Interviewer: The target is a DUF190 domain-containing protein from Desulfomicrobiaceae: MRGQRIRIYFSETDRHQGKRLADVIMRRAMEHGLKGATLFRGLMGFGSRGVRNASILRLSESLPVVLEVVDAIEPSEAFLKDIIHLAPHVLITREEVDILDLRALVPQT

The starting design is an 81-residue minibinder: MPDYPIEIDPNAPLTEILLGPFTIVIRRERHGDRVDITVTVEDKRTGESETRVFPDVPASEVQAVLDEGLAAAFDWIEERQ

Where do they meet?

Designer: The binder's first strand pairs with the target strand carrying Ile92 and Arg94. Its N-terminal loop runs past target Tyr9, Pro64 and Arg49, and several binder side chains gather around target Leu91. All structures and binding outcomes here are computed, not measured. Each variant is built on the best design so far, the reference, and its edits carry forward only if it does better.

Interviewer: Is p.Glu16Asp with p.Leu19Asn likely to gain or lose affinity?

Designer: Likely to gain, so it becomes the reference. Binder Asp16 keeps the glutamate's backbone hydrogen bond and salt bridge with target Arg94. Along the same strand, Asn19 still rests against target Leu91 and adds hydrogen bonds to the backbone of His89 and Val90. Leucine's side chain cannot make those, which may explain the gain, though the edits are not separated.

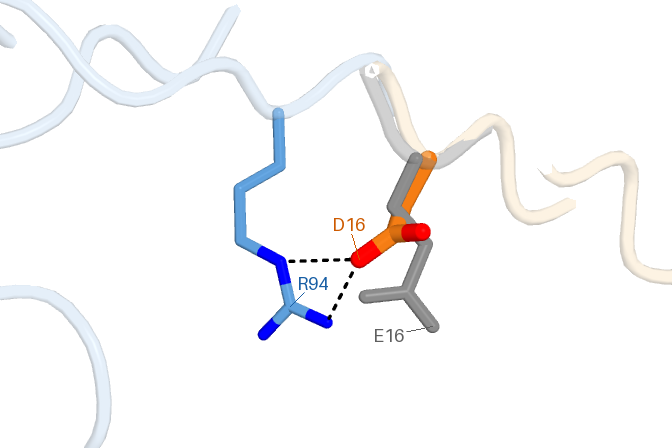
The p.Glu16Asp edit beside target Arg94, with the old side chain gray, the new one orange and the target blue. Only one of the repeated predictions is pictured each time, with dashes for its possible hydrogen bonds; only those that persist from model to model count as bonds in the text.

Interviewer: Before I order p.Tyr4Val with p.Ile8Glu, does it hurt binding?

Designer: Yes, predicted binding suffers badly, and no reliable pose emerges. In the reference loop, Tyr4 lies against target Tyr9 and Pro64, while binder Ile8 grazes target Glu95. Valine may be too small to replace the ring, and glutamate would bring like charges together.

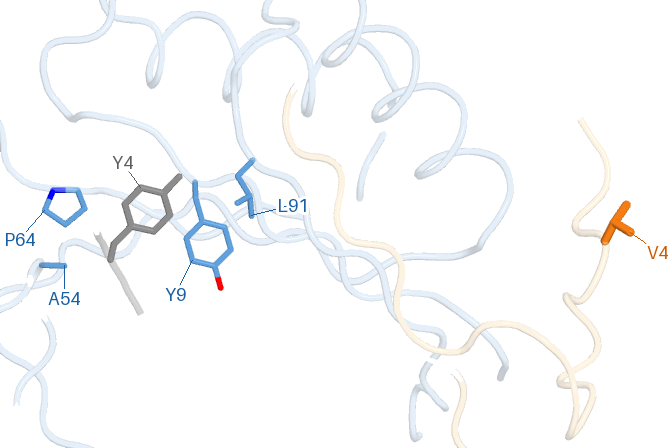
The p.Tyr4Val edit laid onto the reference pose, near target Tyr9, Pro64 and Leu91.

Interviewer: Is it correct that p.Pro5Phe with p.Ile8Val outperforms the reference?

Designer: No, it is predicted to fall far short. Binder Pro5 only brushes target Tyr9, whereas Phe5 leans on target Arg49; position 8 stays marginal. The pose shifts, binder Glu7 loses its hydrogen bond to target Tyr9, and binder Ala12 leaves target Glu95 as the binder's acidic Asp9 nears it. Those changes seem to outweigh the new packing.

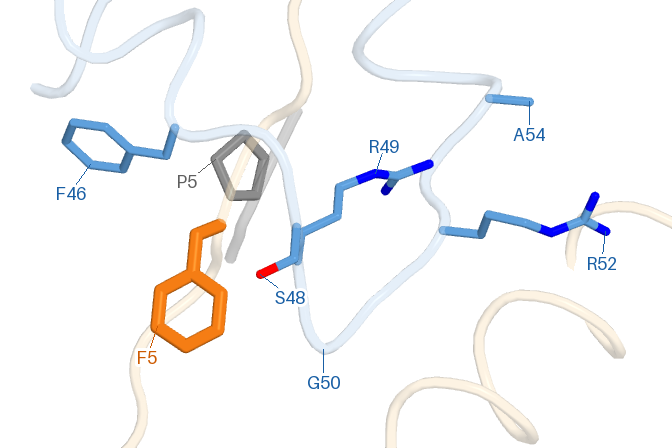
The p.Pro5Phe edit near target Phe46, Arg49 and Arg52.

Interviewer: How do you assess p.Ile8Asn with p.Asp16Trp?

Designer: It is likely to lose a great deal of affinity. Tryptophan cannot keep binder Asp16's salt bridge to target Arg94, and asparagine makes a hydrophobic loop position polar. Either could matter, but there is no trustworthy pose to inspect.

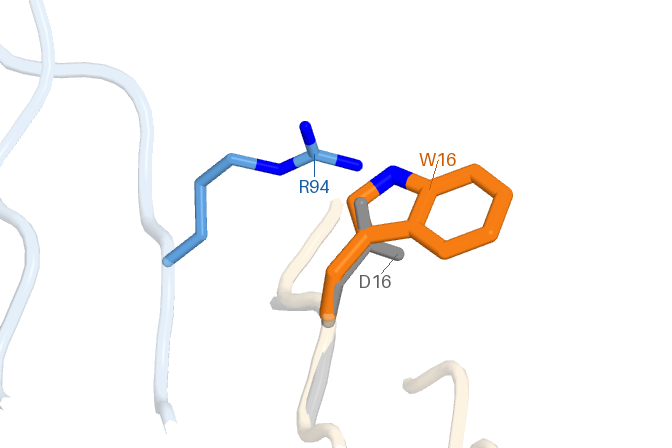
The p.Asp16Trp edit laid onto the reference pose, beside target Arg94.

Interviewer: Would p.Gly20Ile with p.Asp67Tyr hurt binding?

Designer: Yes, severely in the prediction, which leaves the binder's placement uncertain. Binder Gly20, just past the strand, makes a backbone hydrogen bond with target Pro88, and a branched residue may not suit that geometry. Tyrosine also removes the charge that pairs Asp67, in the binder's helix, with target Arg49.

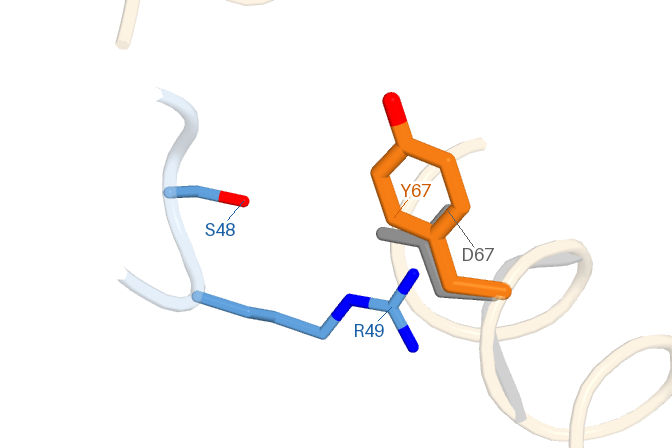
The p.Asp67Tyr edit laid onto the reference pose, near target Ser48 and Arg49.

Interviewer: Does p.Glu7Arg with p.Ala71Thr outperform the reference?

Designer: No, predicted performance is on par. Binder position 7 gives up its salt bridge to target Arg7 and its backbone hydrogen bond to target Tyr9, but in a shifted pose its backbone bonds to target Arg7, perhaps compensating. In the helix, Thr71 loses alanine's faint contact with target Arg49.

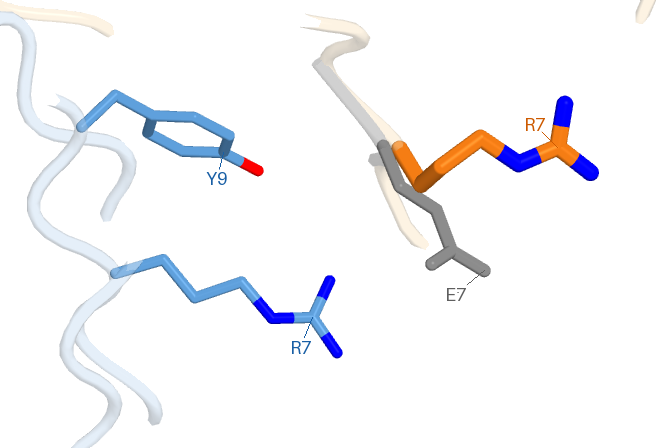
The binder's p.Glu7Arg edit beside target Arg7 and Tyr9.

Interviewer: Would you expect a gain or a loss from p.Leu14Ile with p.Leu18Tyr?

Designer: A predicted gain, and both edits carry forward. Binder Leu18 contacts target Leu80. With a shift in pose, Tyr18 spreads across target Leu80, Ile84, Ile92 and Arg94, keeps the strand pairing and adds a hydrogen bond to Arg94. A ring with a polar tip plausibly suits this hydrophobic patch edged by arginine. Binder position 14 stays peripheral, though it may contribute.

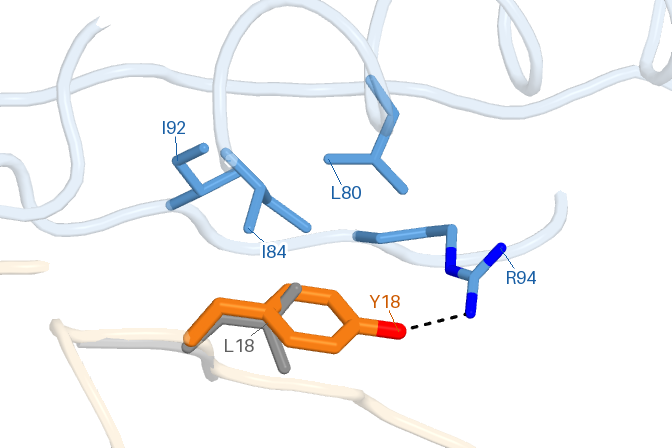
The p.Leu18Tyr edit among target Leu80, Ile84, Ile92 and Arg94.

Interviewer: Before p.Ile14Arg with p.Asp16Gly goes on the order sheet, does it harm binding?

Designer: Yes, computed binding drops steeply. Binder Arg14 puts a positive charge near target Arg94, while binder Gly16 keeps the backbone bond but loses the packing and salt bridge. The pose moves, and binder Tyr18 slips off target Leu80. Trading attraction for repulsion is a likely cause.

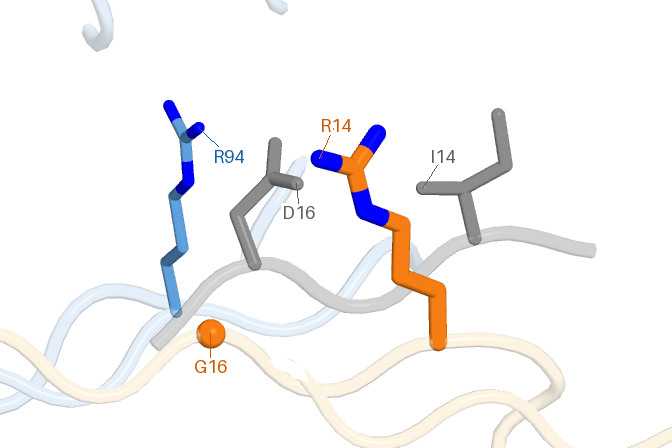
The p.Asp16Gly and p.Ile14Arg edits beside target Arg94.

Interviewer: Is it fair to say p.Tyr4Phe with p.Asp33Gly beats the reference?

Designer: No, they are predicted to be about level. Binder Phe4 keeps target Tyr9 and Pro64 and, in a shifted pose, reaches target Met44, as does binder Pro5. This suggests the tyrosine hydroxyl is dispensable. Binder position 33, in a loop, has no steady target contact either way.

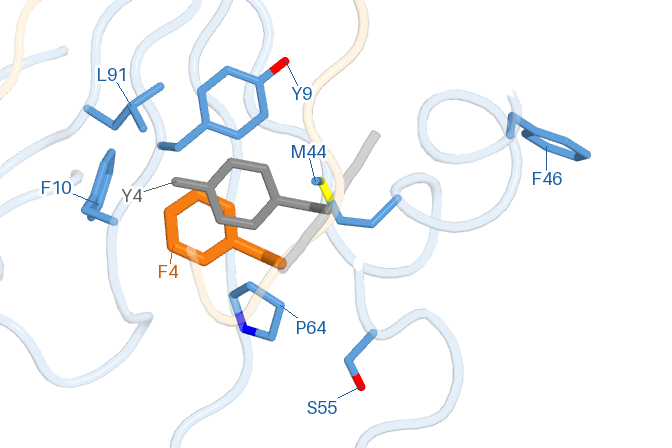
The p.Tyr4Phe edit near target Tyr9, Met44 and Pro64.

Interviewer: Is p.Asp33Gly with p.Val65Thr likely to gain or lose affinity?

Designer: Likely neither; predicted affinity holds. Neither the loop position nor the helix position engages the target consistently, before or after. Binder Tyr4 gains a hydrogen bond to the backbone of target Tyr9, without evident benefit.

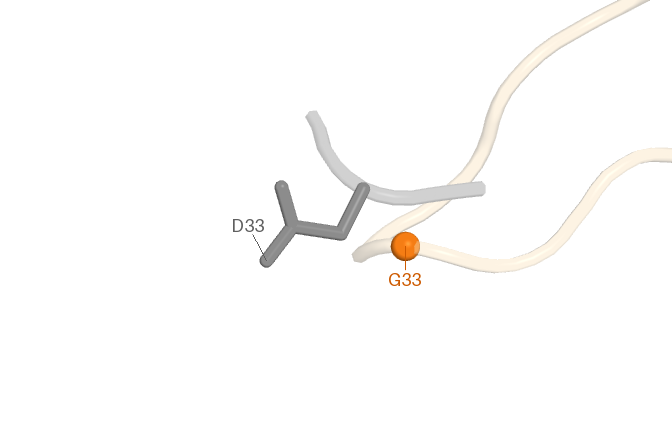
The p.Asp33Gly edit, with no target residue close enough to draw.

Interviewer: Does p.Pro2Ser with p.Ile8Phe cost any binding?

Designer: Yes, modelled binding weakens. In the reference loop, Pro2 sits against target Leu91; serine makes no lasting contact, and the pose shifts. Binder Phe8 only skims target Glu95, as isoleucine does. The lost proline packing may matter, but so may the bulkier ring.

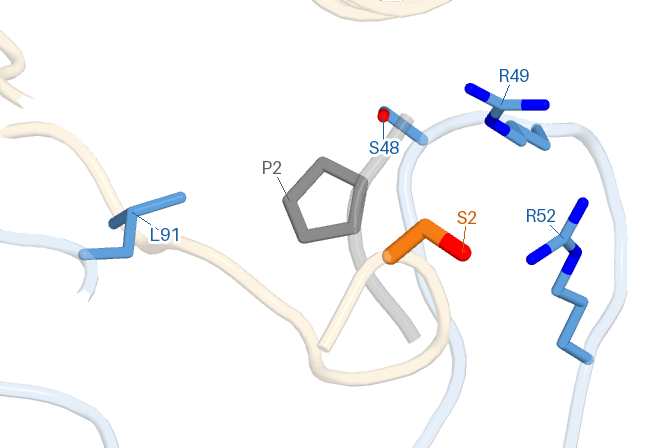
The p.Pro2Ser edit near target Ser48, Arg49, Arg52 and Leu91.

Interviewer: Does p.Pro2Ser with p.Ile14Tyr outperform the reference?

Designer: No, it is predicted to underperform by a wide margin. Binder Tyr14 lies along target Arg94, Glu95 and Glu96, a fuller contact than isoleucine makes. However, binder Ser2 again lacks the packing on target Leu91, and binder Glu7 loses its backbone bond to target Arg7. Added contact in one place does not guarantee a better interface.

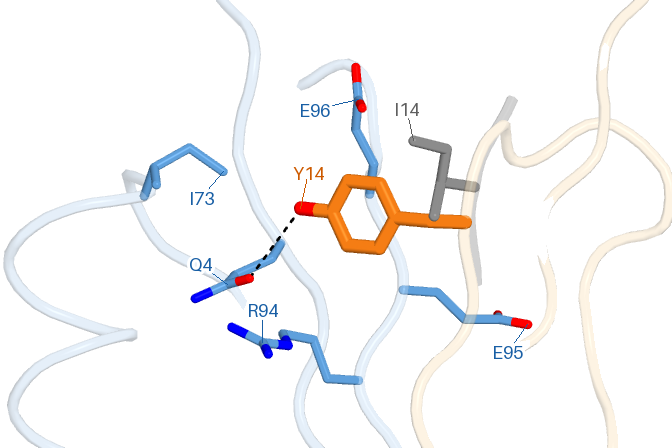
The p.Ile14Tyr edit beside target Arg94, Glu95 and Glu96.

Interviewer: Which way does affinity go with p.Asp16Ile and p.Asn19Lys?

Designer: It is expected to fall. Binder Ile16 keeps the backbone pairing with target Arg94 but loses the salt bridge and packing. Binder Lys19 touches target Leu91 and bonds to the backbone of His89, but not Val90. Both edits give up polar contacts, which probably accounts for the loss.

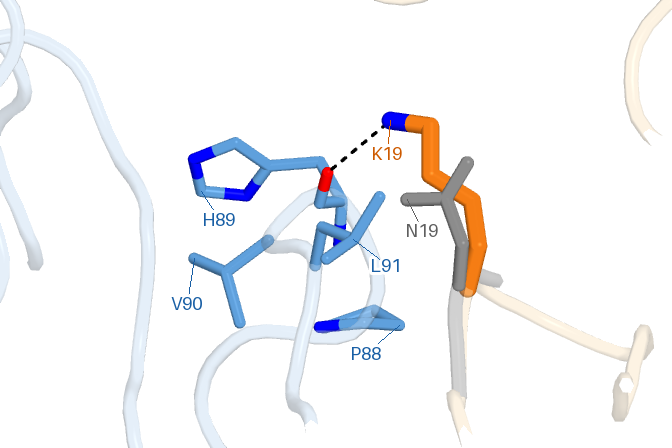
The p.Asn19Lys edit beside target His89, Val90 and Leu91.

Interviewer: If I order p.Ile14Leu with p.Tyr18Asp, does binding suffer?

Designer: Yes, the predicted loss is large, with no dependable pose. Binder Leu14 restores a residue that earlier references accommodate, so suspicion falls on Asp18. It would replace the ring with a short, charged group against target Leu80, Ile84 and Ile92.

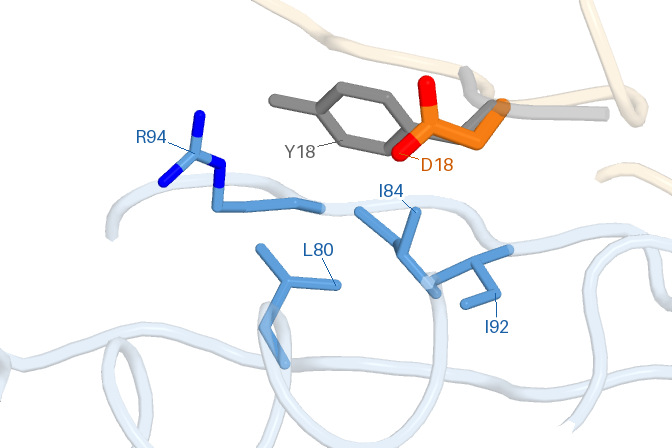
The p.Tyr18Asp edit laid onto the reference pose, among target Leu80, Ile84, Ile92 and Arg94.

Interviewer: Is it correct that p.Ile6Trp with p.Ile8Lys binds better than the reference?

Designer: No, it is predicted to bind far worse and cannot be placed with confidence. Binder Ile6 fits against target Tyr9 and Leu91, where tryptophan may be too large. Lysine at binder position 8 could also unsettle the loop.

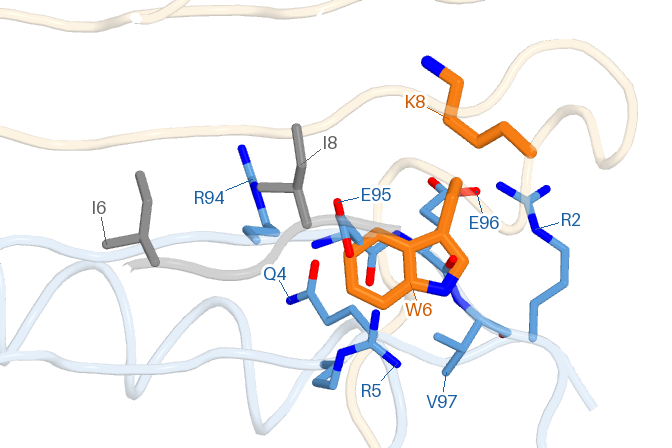
The p.Ile6Trp and p.Ile8Lys edits laid onto the reference pose, with target Arg5, Arg94 and Glu95.

Interviewer: And your assessment of p.Glu7Ala with p.Ile8Lys?

Designer: A large expected loss, again without a reliable pose. In this reference, binder Glu7 bonds to target Arg7 and Tyr9 through its backbone, which alanine could also do. That hints at position 8, although its slight contact with target Glu95 does not explain the effect.

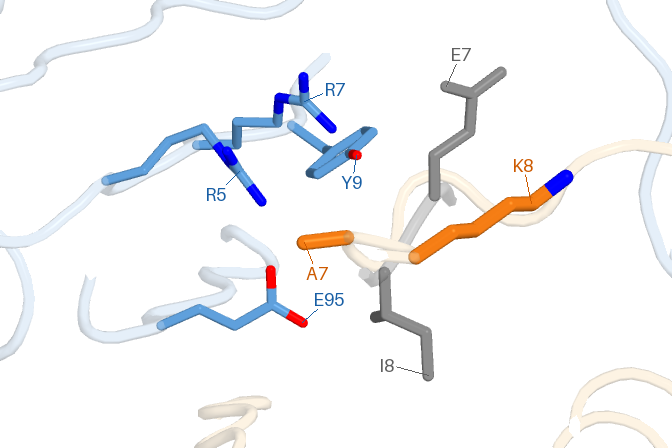
The p.Glu7Ala and p.Ile8Lys edits laid onto the reference pose, near target Arg5, Arg7, Tyr9 and Glu95.

Interviewer: Before I order p.Arg28Lys with p.Asp33Gly, does it hurt binding?

Designer: No, it is predicted to help, and it becomes the reference. Lys28, on the binder's second strand, only grazes target Glu95, like the arginine, and binder Gly33 makes no steady contact. Elsewhere, binder Asp9 gains a salt bridge to target Arg5 but approaches the like-charged Glu95, and binder Glu7 loses its backbone bond to target Arg7. The earlier neutral variants with Gly33 point toward Lys28 or the combination, but the contacts offer no clear reason.

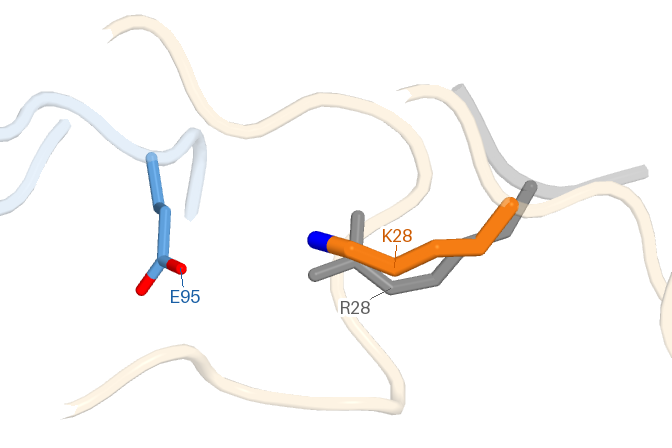
The p.Arg28Lys edit near target Glu95.

Interviewer: Does p.Ile17Asn with p.Asn19Tyr outperform that reference?

Designer: No, its computed binding is far poorer, and its pose is unresolved. Binder Ile17 covers target Leu91 and Thr93, a role asparagine probably fills badly. Tyrosine at binder position 19 also removes the amide that bonds to the target backbone at His89 and Val90.

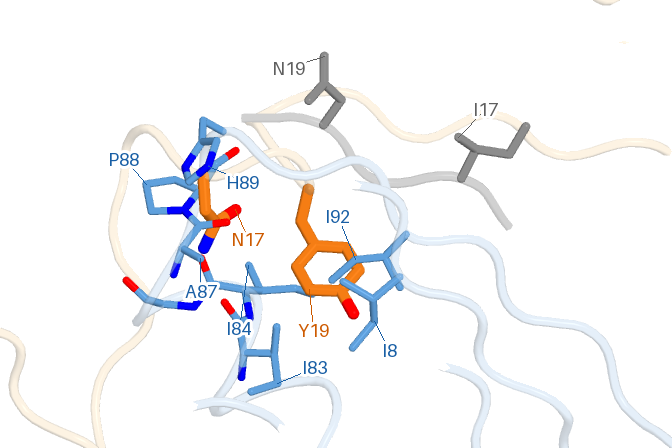
The p.Asn19Tyr and p.Ile17Asn edits laid onto the reference pose, near target Pro88, His89 and Ile92.

Interviewer: Is p.Glu7Arg with p.Ile8His likely to gain or lose affinity?

Designer: Likely to lose heavily. The binder's new arginine forfeits the salt bridge to target Arg7, though its backbone bonds to target Arg7 and Tyr9. Binder His8 only brushes target Arg7 and Glu95. Since p.Glu7Arg is tolerated in an earlier pairing, losing Ile8 is the likelier cause, perhaps through the loop's shape.

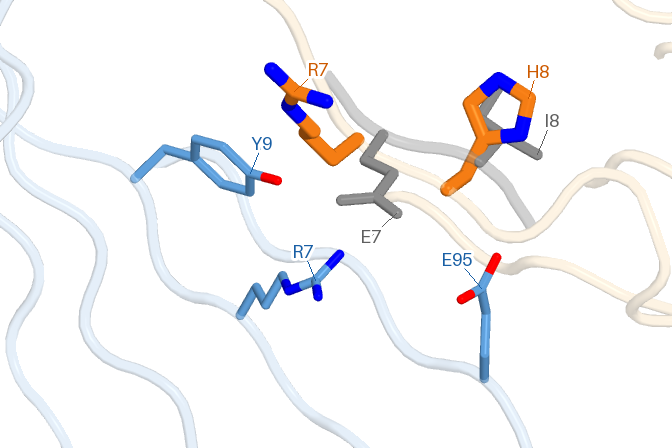
The binder's p.Glu7Arg and p.Ile8His edits near target Arg7, Tyr9 and Glu95.

Interviewer: Which design comes out best overall?

Designer: The one carrying p.Leu14Ile, p.Glu16Asp, p.Leu18Tyr, p.Leu19Asn, p.Arg28Lys and p.Asp33Gly. It is predicted to bind far better than the start, with a confidently modelled interface: MPDYPIEIDPNAPITDIYNGPFTIVIRKERHGGRVDITVTVEDKRTGESETRVFPDVPASEVQAVLDEGLAAAFDWIEERQ

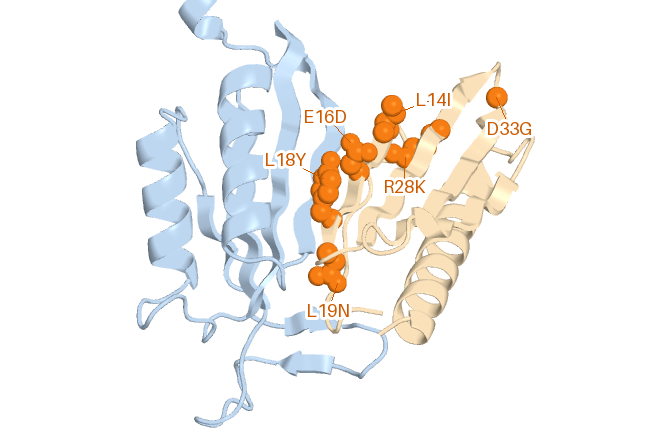
The final complex, with the target pale blue, the binder pale orange and side chains that differ from the start as orange spheres.

Interviewer: So what does this target want from a binder?

Designer: The predictions favor a strand whose backbone pairs with target Ile92 and Arg94. Along it, they favor an acid at binder position 16 for target Arg94, a hydrophobic residue at 17 for target Leu91 and Thr93, and tyrosine at 18 for the patch around target Leu80 and Ile84. Asparagine at 19 and glycine at 20 then engage the target backbone from Pro88 to Val90.

In the binder's N-terminal loop, they favor proline at 2, an aromatic ring at 4 for target Tyr9 and Pro64, and isoleucine at 6 and 8. Every variant replacing Ile8 fares worse, despite its minimal target contact. Binder Asp3, Glu7 and Asp9 meet the target's arginines, though the Glu7 charge seems less essential.

The predictions discourage positive charge beside target Arg94, short polar or charged groups at binder positions 17 and 18, and extra bulk at 5, 6 or 20. Because the edits come in pairs, each preference for a single position remains an inference.